# Nanobody substitutions against a bacterial DUF3168 domain-containing protein

The site on this bacterial DUF3168 domain-containing protein posed a mixed chemical problem. Its strands and loops exposed valine, leucine and isoleucine beside acidic side chains and backbone polar groups, so a binder had to cover nonpolar surface without stranding their polar neighbours.

Target sequence: MLNELRDSITSDLTTAGIKALGYIGEVITPPCALVVPSEPYLKRPDATERIPFRKVKANVDVLLLVPREGGEKAAAALIDDLIEDAYRALNQNHDIKAASRPGVVTVSGSKYVGSVLSIEALAEEP

Starting nanobody: QVQLVESGGGLVQAEGSLRLSCLVSGDTFGISNMGWYRQAPGKQREFVARINPLGSTDYADSVRGRFTISKDNSKKTLYLQMGSLQPEDTAVYYCRLILWSSYWGQGTQVTVSS

A model of the two together, with the target as the first chain:
């Protein structure tokens, strides 16, 4: 179940003390993690991959956001710390494919520093 | 609350260029995954290009090197620059925004004549 995957990711982040948001309608207050579907959300394995019968790949993004206040050096430290904390929180139960280079993300006209952790999981074919 | 409006489609000669635009309402543009899809007559809708909140991009093999996805956060606009257009690029092109939910535009027709 795709919602169970996103709920598991959200739960692991929250257990590690990271504010995690799994659905629209909540106020986005960095530092935080947004747990959202990636694109493609479901994908058939490549022919070269040895994946169990009736499994598909599910892709979830974890968008990490930190404040920019306090200058460029402070924001770089905050996002690096959040990336490491999120990686440790998720790596025990999830396959983390990558963390993106940090960059500026605009939310409601405000600018933050963000990074995307790309999560891949095997899911049952629907 | 989220609305997507495509524009920029039309008729163009082979080897020509077009730029598609997708204007997005609402405050979620900057945190959303976004992309372009297309559907030719009698075919299923297919992936063309995507861009994530940090600007990372990916393309379908059939368009790689010819098309460029980009965005302008201040204008809340997603772009698809299409070059070296061929008749097989003829399709309705759809803008897509993905956050906790997925949203589609109504599409814009692109027709490439020989």
């Amino acid at each position: 179940m795709l919602n169970e995957l996103r709920d598991s990711i959200t739960s692991d982040l929250t257990t590690a003390g990271i504010k995690a948001l799994g659905y629209i309608g909540e106020v986005i207050t960095p530092p935080c993690a947004l747990v959202v579907p990636s694109e493609p959300y479901l994908k058939r394995p490549d022919a070269t991959e040895r994946i169990p019968f009736r499994k598909v790949k599910a892709n979830v993004d974890v968008l990490l956001l930190v404040p920019r206040e306090g200058g460029e050096k402070a924001a770089a430290a905050l996002i690096d710390d959040l990336i490491e904390d999120a990686y440790r929180a998720l790596n025990q139960n999830h396959d983390i494919k990558a963390a993106s280079r940090p960059g500026v993300v605009t939310v409601s006209g405000s600018k933050y520093v963000g990074s995307v952790l790309s999560i891949e999981a095997l899911a049952e074919e629907p | 609350q989220v609305q997507l409006v495509e524009s920029g489609g039309g008729l163009v000669q082979a080897e020509g260029s077009l730029r598609l635009s997708c204007l997005v309402s609402g405050d979620t543009f900057g945190i959303s995954n976004m992309g372009w899809y297309r559907q030719a007559p009698g075919k299923q809708r297919e992936f063309v290009a995507r861009i994530n909140p940090l600007g990372s991009t990916d393309y379908a093999d059939s368009v790689r090197g010819r098309f460029t996805i980009s965005k302008d956060n201040s204008k809340k606009t997603l772009y698809l620059q299409m070059g070296s257009l061929q008749p097989e690029d003829t399709a309705v092109y759809y803008c897509r925004l993905i956050l906790w939910s997925s949203y589609w535009g109504q599409g814009t027709q692109v027709t490439v004549s020989s």

Initially, binder Ile31, Leu54 and Trp100 covered much of the nonpolar surface. Binder Asn33 hydrogen-bonded to target Asp61, while binder Tyr37, Arg50 and Arg96 surrounded target Glu39. Each trial modified the parent sequence, meaning the best design up to that point. All structures and binding effects described here were computed, not measured.

## 1. Arg50Tyr/Leu54Asp

The CDR2 pair Arg50Tyr/Leu54Asp ranked far worse than the starting sequence. Arg50 had hydrogen-bonded to the backbone of target Glu39, and Leu54 had rested on a strand patch including target Gly103, Val105 and Val116. The variant could not be placed reliably. Burying a carboxylate among valines was probably costly, although the two substitutions were not separated.

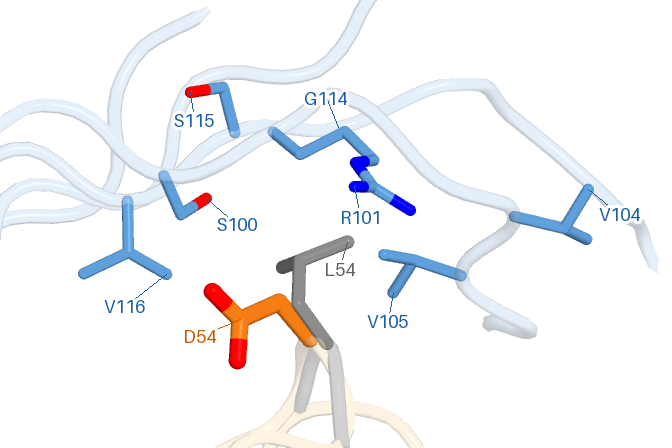
Leu54Asp overlaid on the parent pose near target Val105, Gly114 and Val116, with the old side chain gray, the new one orange and target residues blue. The close-ups each come from a single predicted structure, whose polar contacts are dashed; some don't hold up in repeat predictions, and the text doesn't count them.

## 2. Gly30Ile/Trp100Phe

Computed binding went down with Gly30Ile/Trp100Phe. Gly30 in CDR1 had only grazed target Val105 and Thr106, whereas Trp100 in CDR3 had covered target Tyr23, Leu34 and Val36 and hydrogen-bonded to the Gly22 and Val35 backbones. No dependable pose emerged. The smaller ring, which lacks the indole NH, may have been responsible, as may the loss of glycine's flexibility.

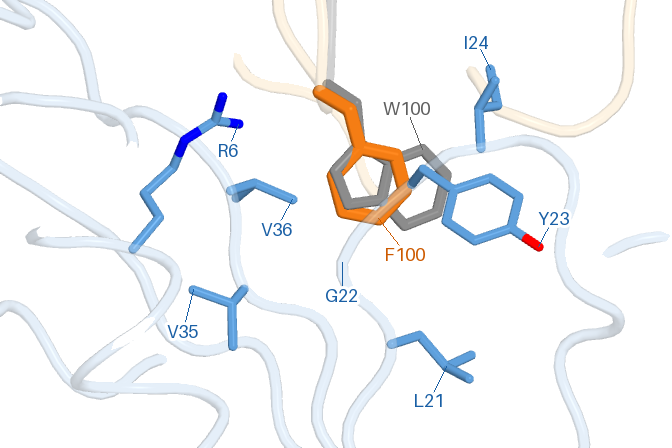
Trp100Phe beside target Gly22, Tyr23, Val35 and Val36.

## 3. Thr28Trp/Arg50Leu/Ile98Leu

Thr28Trp/Arg50Leu/Ile98Leu was expected to enhance affinity and became the parent sequence. In CDR1, Thr28 had contacted only target Ile24; the broad indole also reached Gly22, Tyr23, Ile28 and Leu34. Leu50 stayed against target Glu39 without arginine's hydrogen bond, and Leu98 in CDR3 met that residue more lightly than isoleucine had.

Elsewhere, binder Asp27 gained a hydrogen bond to target Ser108, and binder Arg96 lost its salt bridge to target Glu39. No single substitution could be credited.

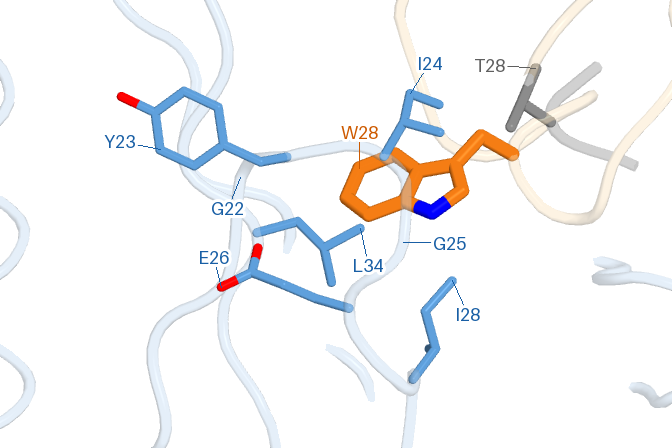
Thr28Trp with target Tyr23, Ile24, Ile28 and Leu34.

## 4. Leu54Ala

With Leu54Ala, computed binding fell sharply. The CDR2 leucine had covered target Gly103, Val105, Gly114 and Ser115, and the variant had no convincing binding mode. Glycines leave room on a strand surface, and a methyl group was probably too short to fill it.

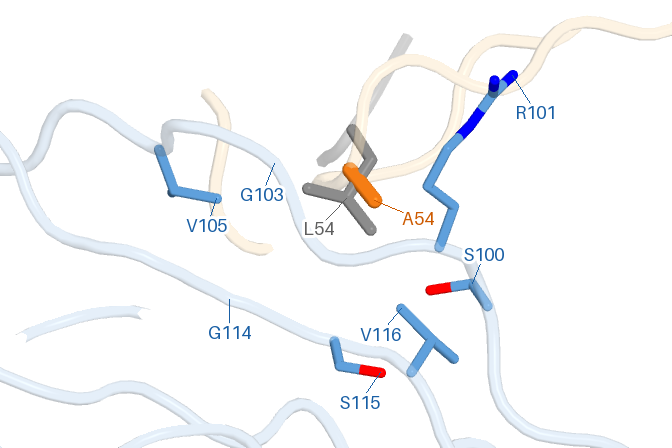
Leu54Ala facing target Gly103, Val105, Gly114 and Ser115.

## 5. Arg96Gly/Leu99Tyr

Arg96Gly/Leu99Tyr, both in CDR3, ranked better and was carried forward. Position 96 made no persistent target contact before or after. Leu99 had touched target Ile24, and tyrosine added Val36, while binder Trp28 traded target Gly22 for Gly25 and Glu26. Wider aromatic coverage could explain the gain, but removing arginine may also have let the loop settle differently.

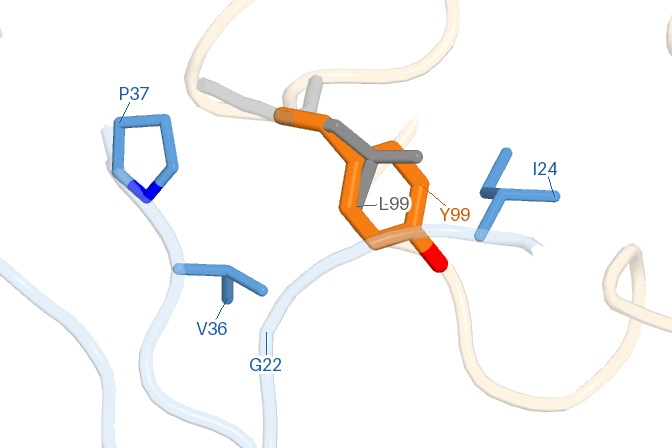
Leu99Tyr near target Ile24 and Val36.

## 6. Leu98Phe

Leu98Phe was expected to reduce affinity greatly. In the parent sequence this CDR3 leucine lay against target Glu39. The variant's orientation was uncertain, so the cause could only be inferred: a rigid ring may not have fitted a space that had accepted isoleucine and leucine.

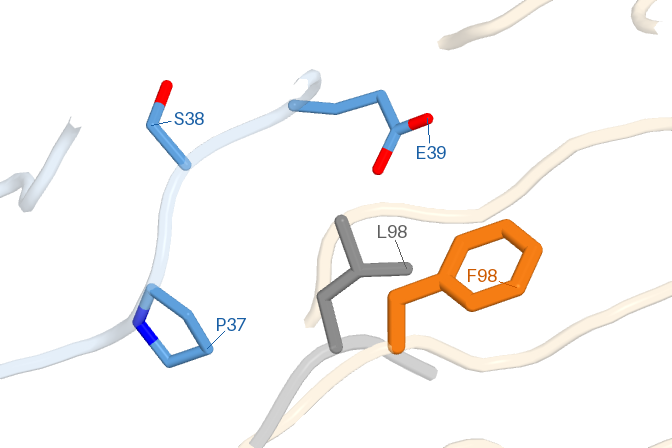
Leu98Phe alongside target Pro37, Ser38 and Glu39.

## 7. Gly30Ser/Leu98Lys/Tyr103Arg

A large drop in computed binding followed Gly30Ser/Leu98Lys/Tyr103Arg. Gly30 had skimmed target Val105 and Thr106, while in CDR3, Leu98 had contacted target Glu39 and Tyr103 target Ile24. No trustworthy complex was obtained. Any attraction between lysine and the glutamate was apparently insufficient, perhaps because two packing residues became charged at once.

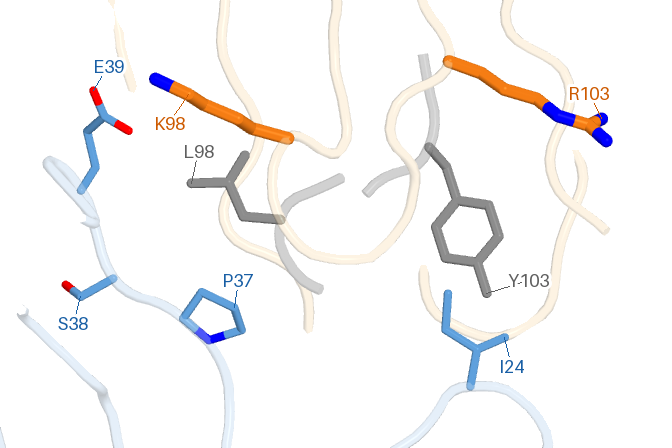
Leu98Lys/Tyr103Arg with target Ile24, Ser38 and Glu39.

## 8. Tyr99Phe

Tyr99Phe ranked far worse. The CDR3 ring still met target Ile24 and Val36, and the only contact lost was between binder Ile31 and target Val105. The comparison pointed to the hydroxyl group, but no hydrogen bond from it to the target had been seen, and the contacts did not explain so large an effect.

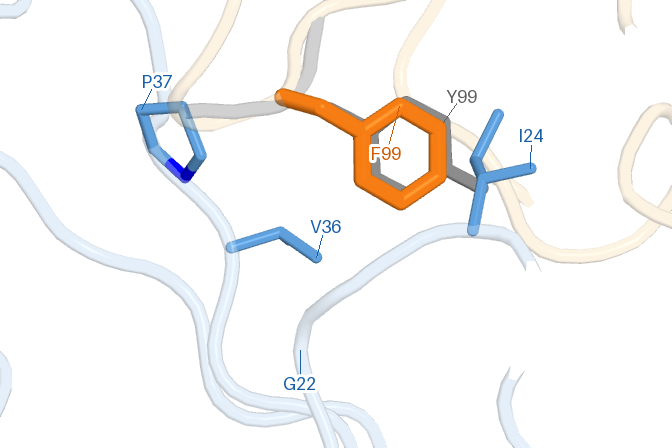
Tyr99Phe beside target Gly22, Ile24, Val36 and Pro37.

## 9. Asp27Phe/Asn33Asp/Leu54Asn

Computed binding went down steeply for Asp27Phe/Asn33Asp/Leu54Asn. In CDR1, Asp27 had hydrogen-bonded to target Ser108, and Asn33 to target Asp61 and the Pro37 backbone. With no reliable pose, each substitution remained suspect: Phe27 removed a polar side chain, Asp33 would put like charges together, and Asn54 offered an amide to the nonpolar patch around target Val105.

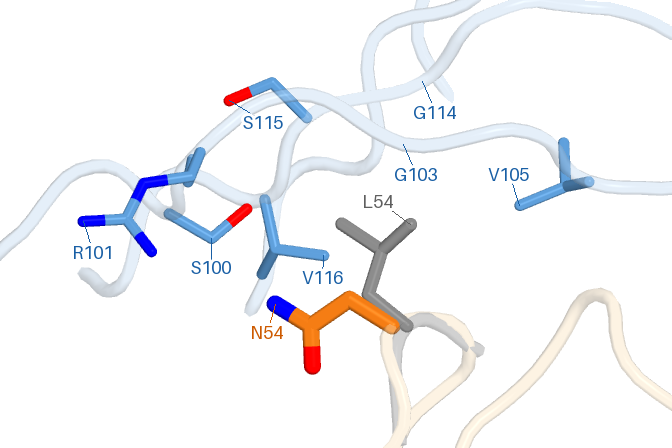
Leu54Asn overlaid on the parent pose near target Gly103, Val105 and Ser115.

## 10. Trp28Leu/Tyr99Phe

Trp28Leu/Tyr99Phe was expected to reduce affinity substantially. Of tryptophan's broad footprint, Leu28 kept only target Ile24. Phe99 retained target Ile24 and Val36 and added Tyr23, while binder Ile31 again lost target Val105. Because Tyr99Phe alone had already ranked far worse, the decline could not be assigned to position 28.

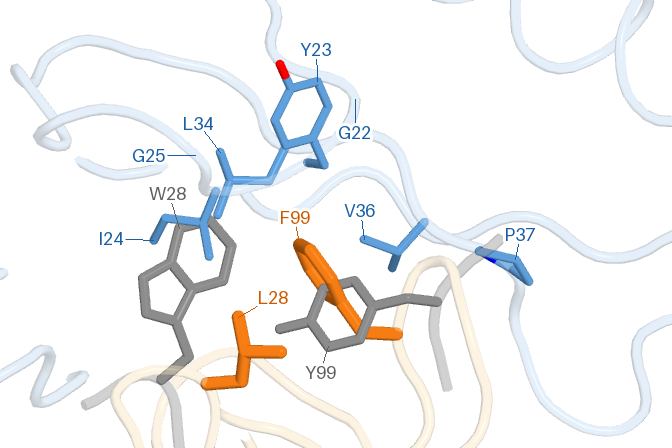
Trp28Leu/Tyr99Phe near target Tyr23, Ile24, Leu34 and Val36.

## 11. Asn52Tyr

Asn52Tyr ranked far below the parent sequence. This CDR2 asparagine had made only glancing contact with target Val116, and the variant could not be positioned with confidence. A bulky, neutral ring may have been a poor match for the space near target Glu39 and Asp61.

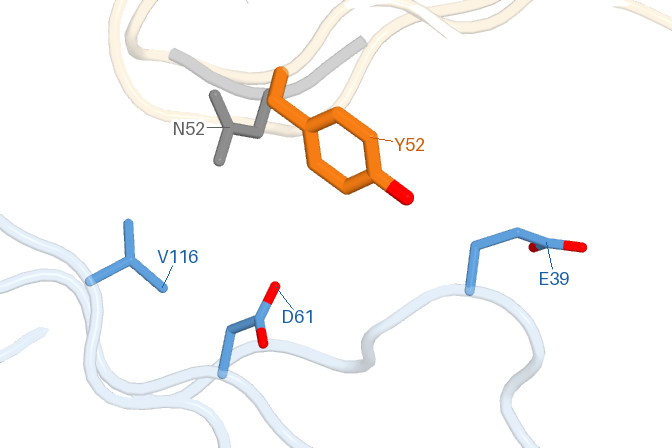
Asn52Tyr with target Glu39, Asp61 and Val116.

## 12. Tyr99Trp

Tyr99Trp lowered computed binding. The larger CDR3 ring kept target Ile24 and Val36 and added Gly22, Tyr23 and Leu34. However, binder Trp28 lost target Tyr23 and Glu26, and binder Ile31 lost target Val105. The two indoles may have competed for the same target loop, so that one gained surface at the other's expense.

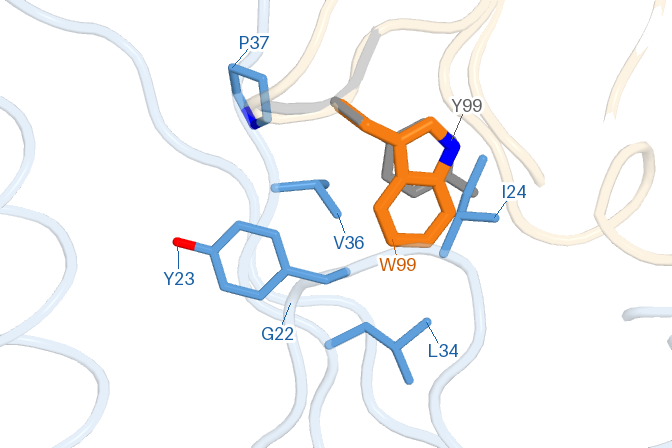
Tyr99Trp beside target Tyr23, Ile24, Leu34 and Val36.

## 13. Leu54Phe/Leu97His/Trp100Tyr

Much weaker affinity was predicted for Leu54Phe/Leu97His/Trp100Tyr. Leu54 had occupied the patch around target Val105, and Leu97 in CDR3 had just brushed target Ile24. Trp100 by then lay among target residues including Arg6, Tyr23, Pro37 and Val60, hydrogen-bonded to the Val35 backbone. The variant's pose was unresolved; reshaping two well-packed side chains was a plausible cause.

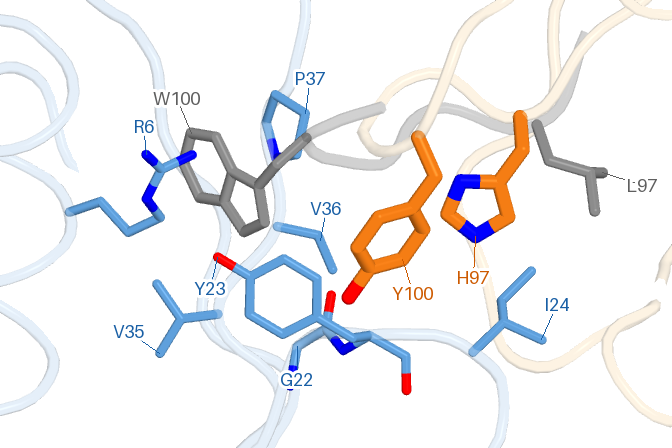
Leu97His/Trp100Tyr overlaid on the parent pose near target Arg6, Tyr23, Ile24 and Val35.

## 14. Trp28Ile

Trp28Ile left computed binding essentially unchanged, and the parent sequence kept tryptophan. The indole had spread across target Tyr23 to Glu26, Ile28 and Leu34, whereas isoleucine scarcely reached Ile24. The contacts did not explain this tolerance, which suggested that the large footprint contributed less than its size implied.

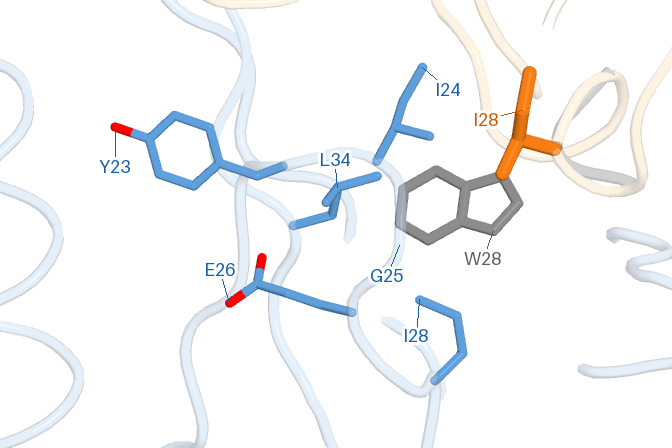
Trp28Ile with target Tyr23, Ile24, Glu26 and Leu34.

## 15. Leu50Met/Asn52Ala

The CDR2 substitutions Leu50Met/Asn52Ala ranked far worse. Leu50 had been in marginal contact with target Ser38 and Glu39, and Asn52 with target Val116. The variant gave no credible pose. Such light contacts could not account for the drop, although either residue might have supported the shape of CDR2.

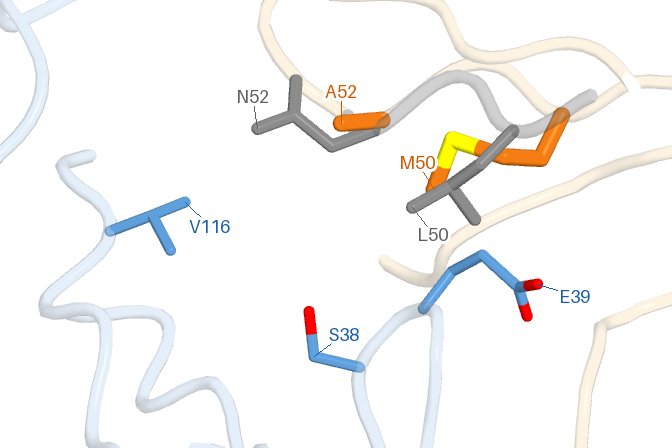
Leu50Met/Asn52Ala near target Ser38, Glu39 and Val116.

## 16. Asn52Arg

Computed binding went up with Asn52Arg, which was retained. Where asparagine had hardly reached target Val116, arginine formed a salt bridge with target Asp61 and a hydrogen bond to Ser38. Its long, flexible, cationic side chain probably suited this acidic spot in a way tyrosine could not. Binder Asp27 also gained a backbone-to-backbone hydrogen bond with target Ser108, while binder Pro53 and Leu54 lost target Leu63 and Gly114, respectively.

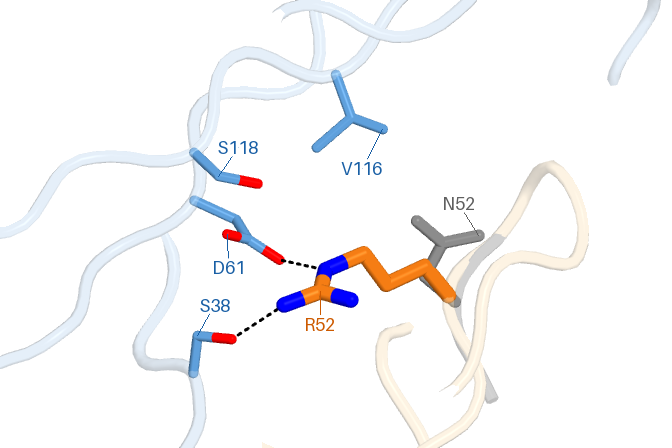
Asn52Arg with target Ser38, Asp61, Val116 and Ser118.

## The final design and what the target favored

The best design came from trial 16. It carried Thr28Trp/Arg50Leu/Asn52Arg/Arg96Gly/Ile98Leu/Leu99Tyr, ranked far better than the start and had a confidently predicted interface.

Final nanobody: QVQLVESGGGLVQAEGSLRLSCLVSGDWFGISNMGWYRQAPGKQREFVALIRPLGSTDYADSVRGRFTISKDNSKKTLYLQMGSLQPEDTAVYYCGLLYWSSYWGQGTQVTVSS

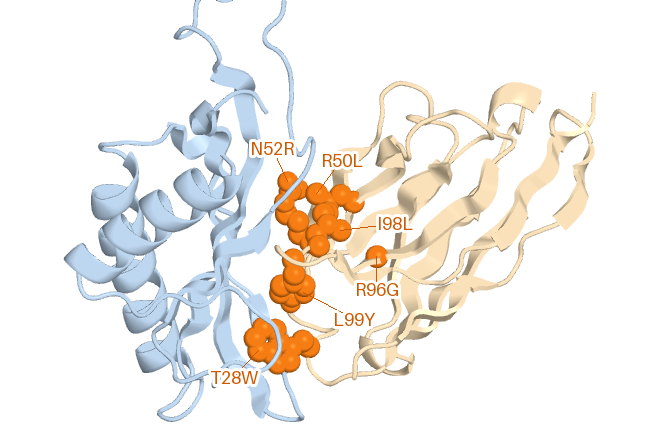
The whole final complex, with the target pale blue, the binder pale orange and side chains that differ from the start as orange spheres.

On the nonpolar surface, the predictions favored particular shapes: leucine at binder position 54 over target Gly103 and Val105, and tyrosine at 99 against target Ile24 and Val36. Binder Trp100 combined extensive packing with a hydrogen bond to the target Val35 backbone, although it was never substituted alone. Binder Ile31 covered target Leu63, Val105 and Val107 but went untested, and position 28 accepted either tryptophan or isoleucine.

Around the acidic residues, the favored design supplied hydrogen-bond donors and a well-placed positive charge. Binder Arg52 and Asn33 engaged target Asp61, while framework Tyr37 hydrogen-bonded to target Glu39, with binder Leu98 packed alongside.

The predictions argued against shortening Leu54 to alanine, replacing Tyr99 with phenylalanine or tryptophan, and introducing tyrosine at 52 or phenylalanine at 98. Less directly, because they appeared only in combinations, polar residues at 54, aspartate at 33, lysine at 98 and smaller rings at 100 were also disfavored.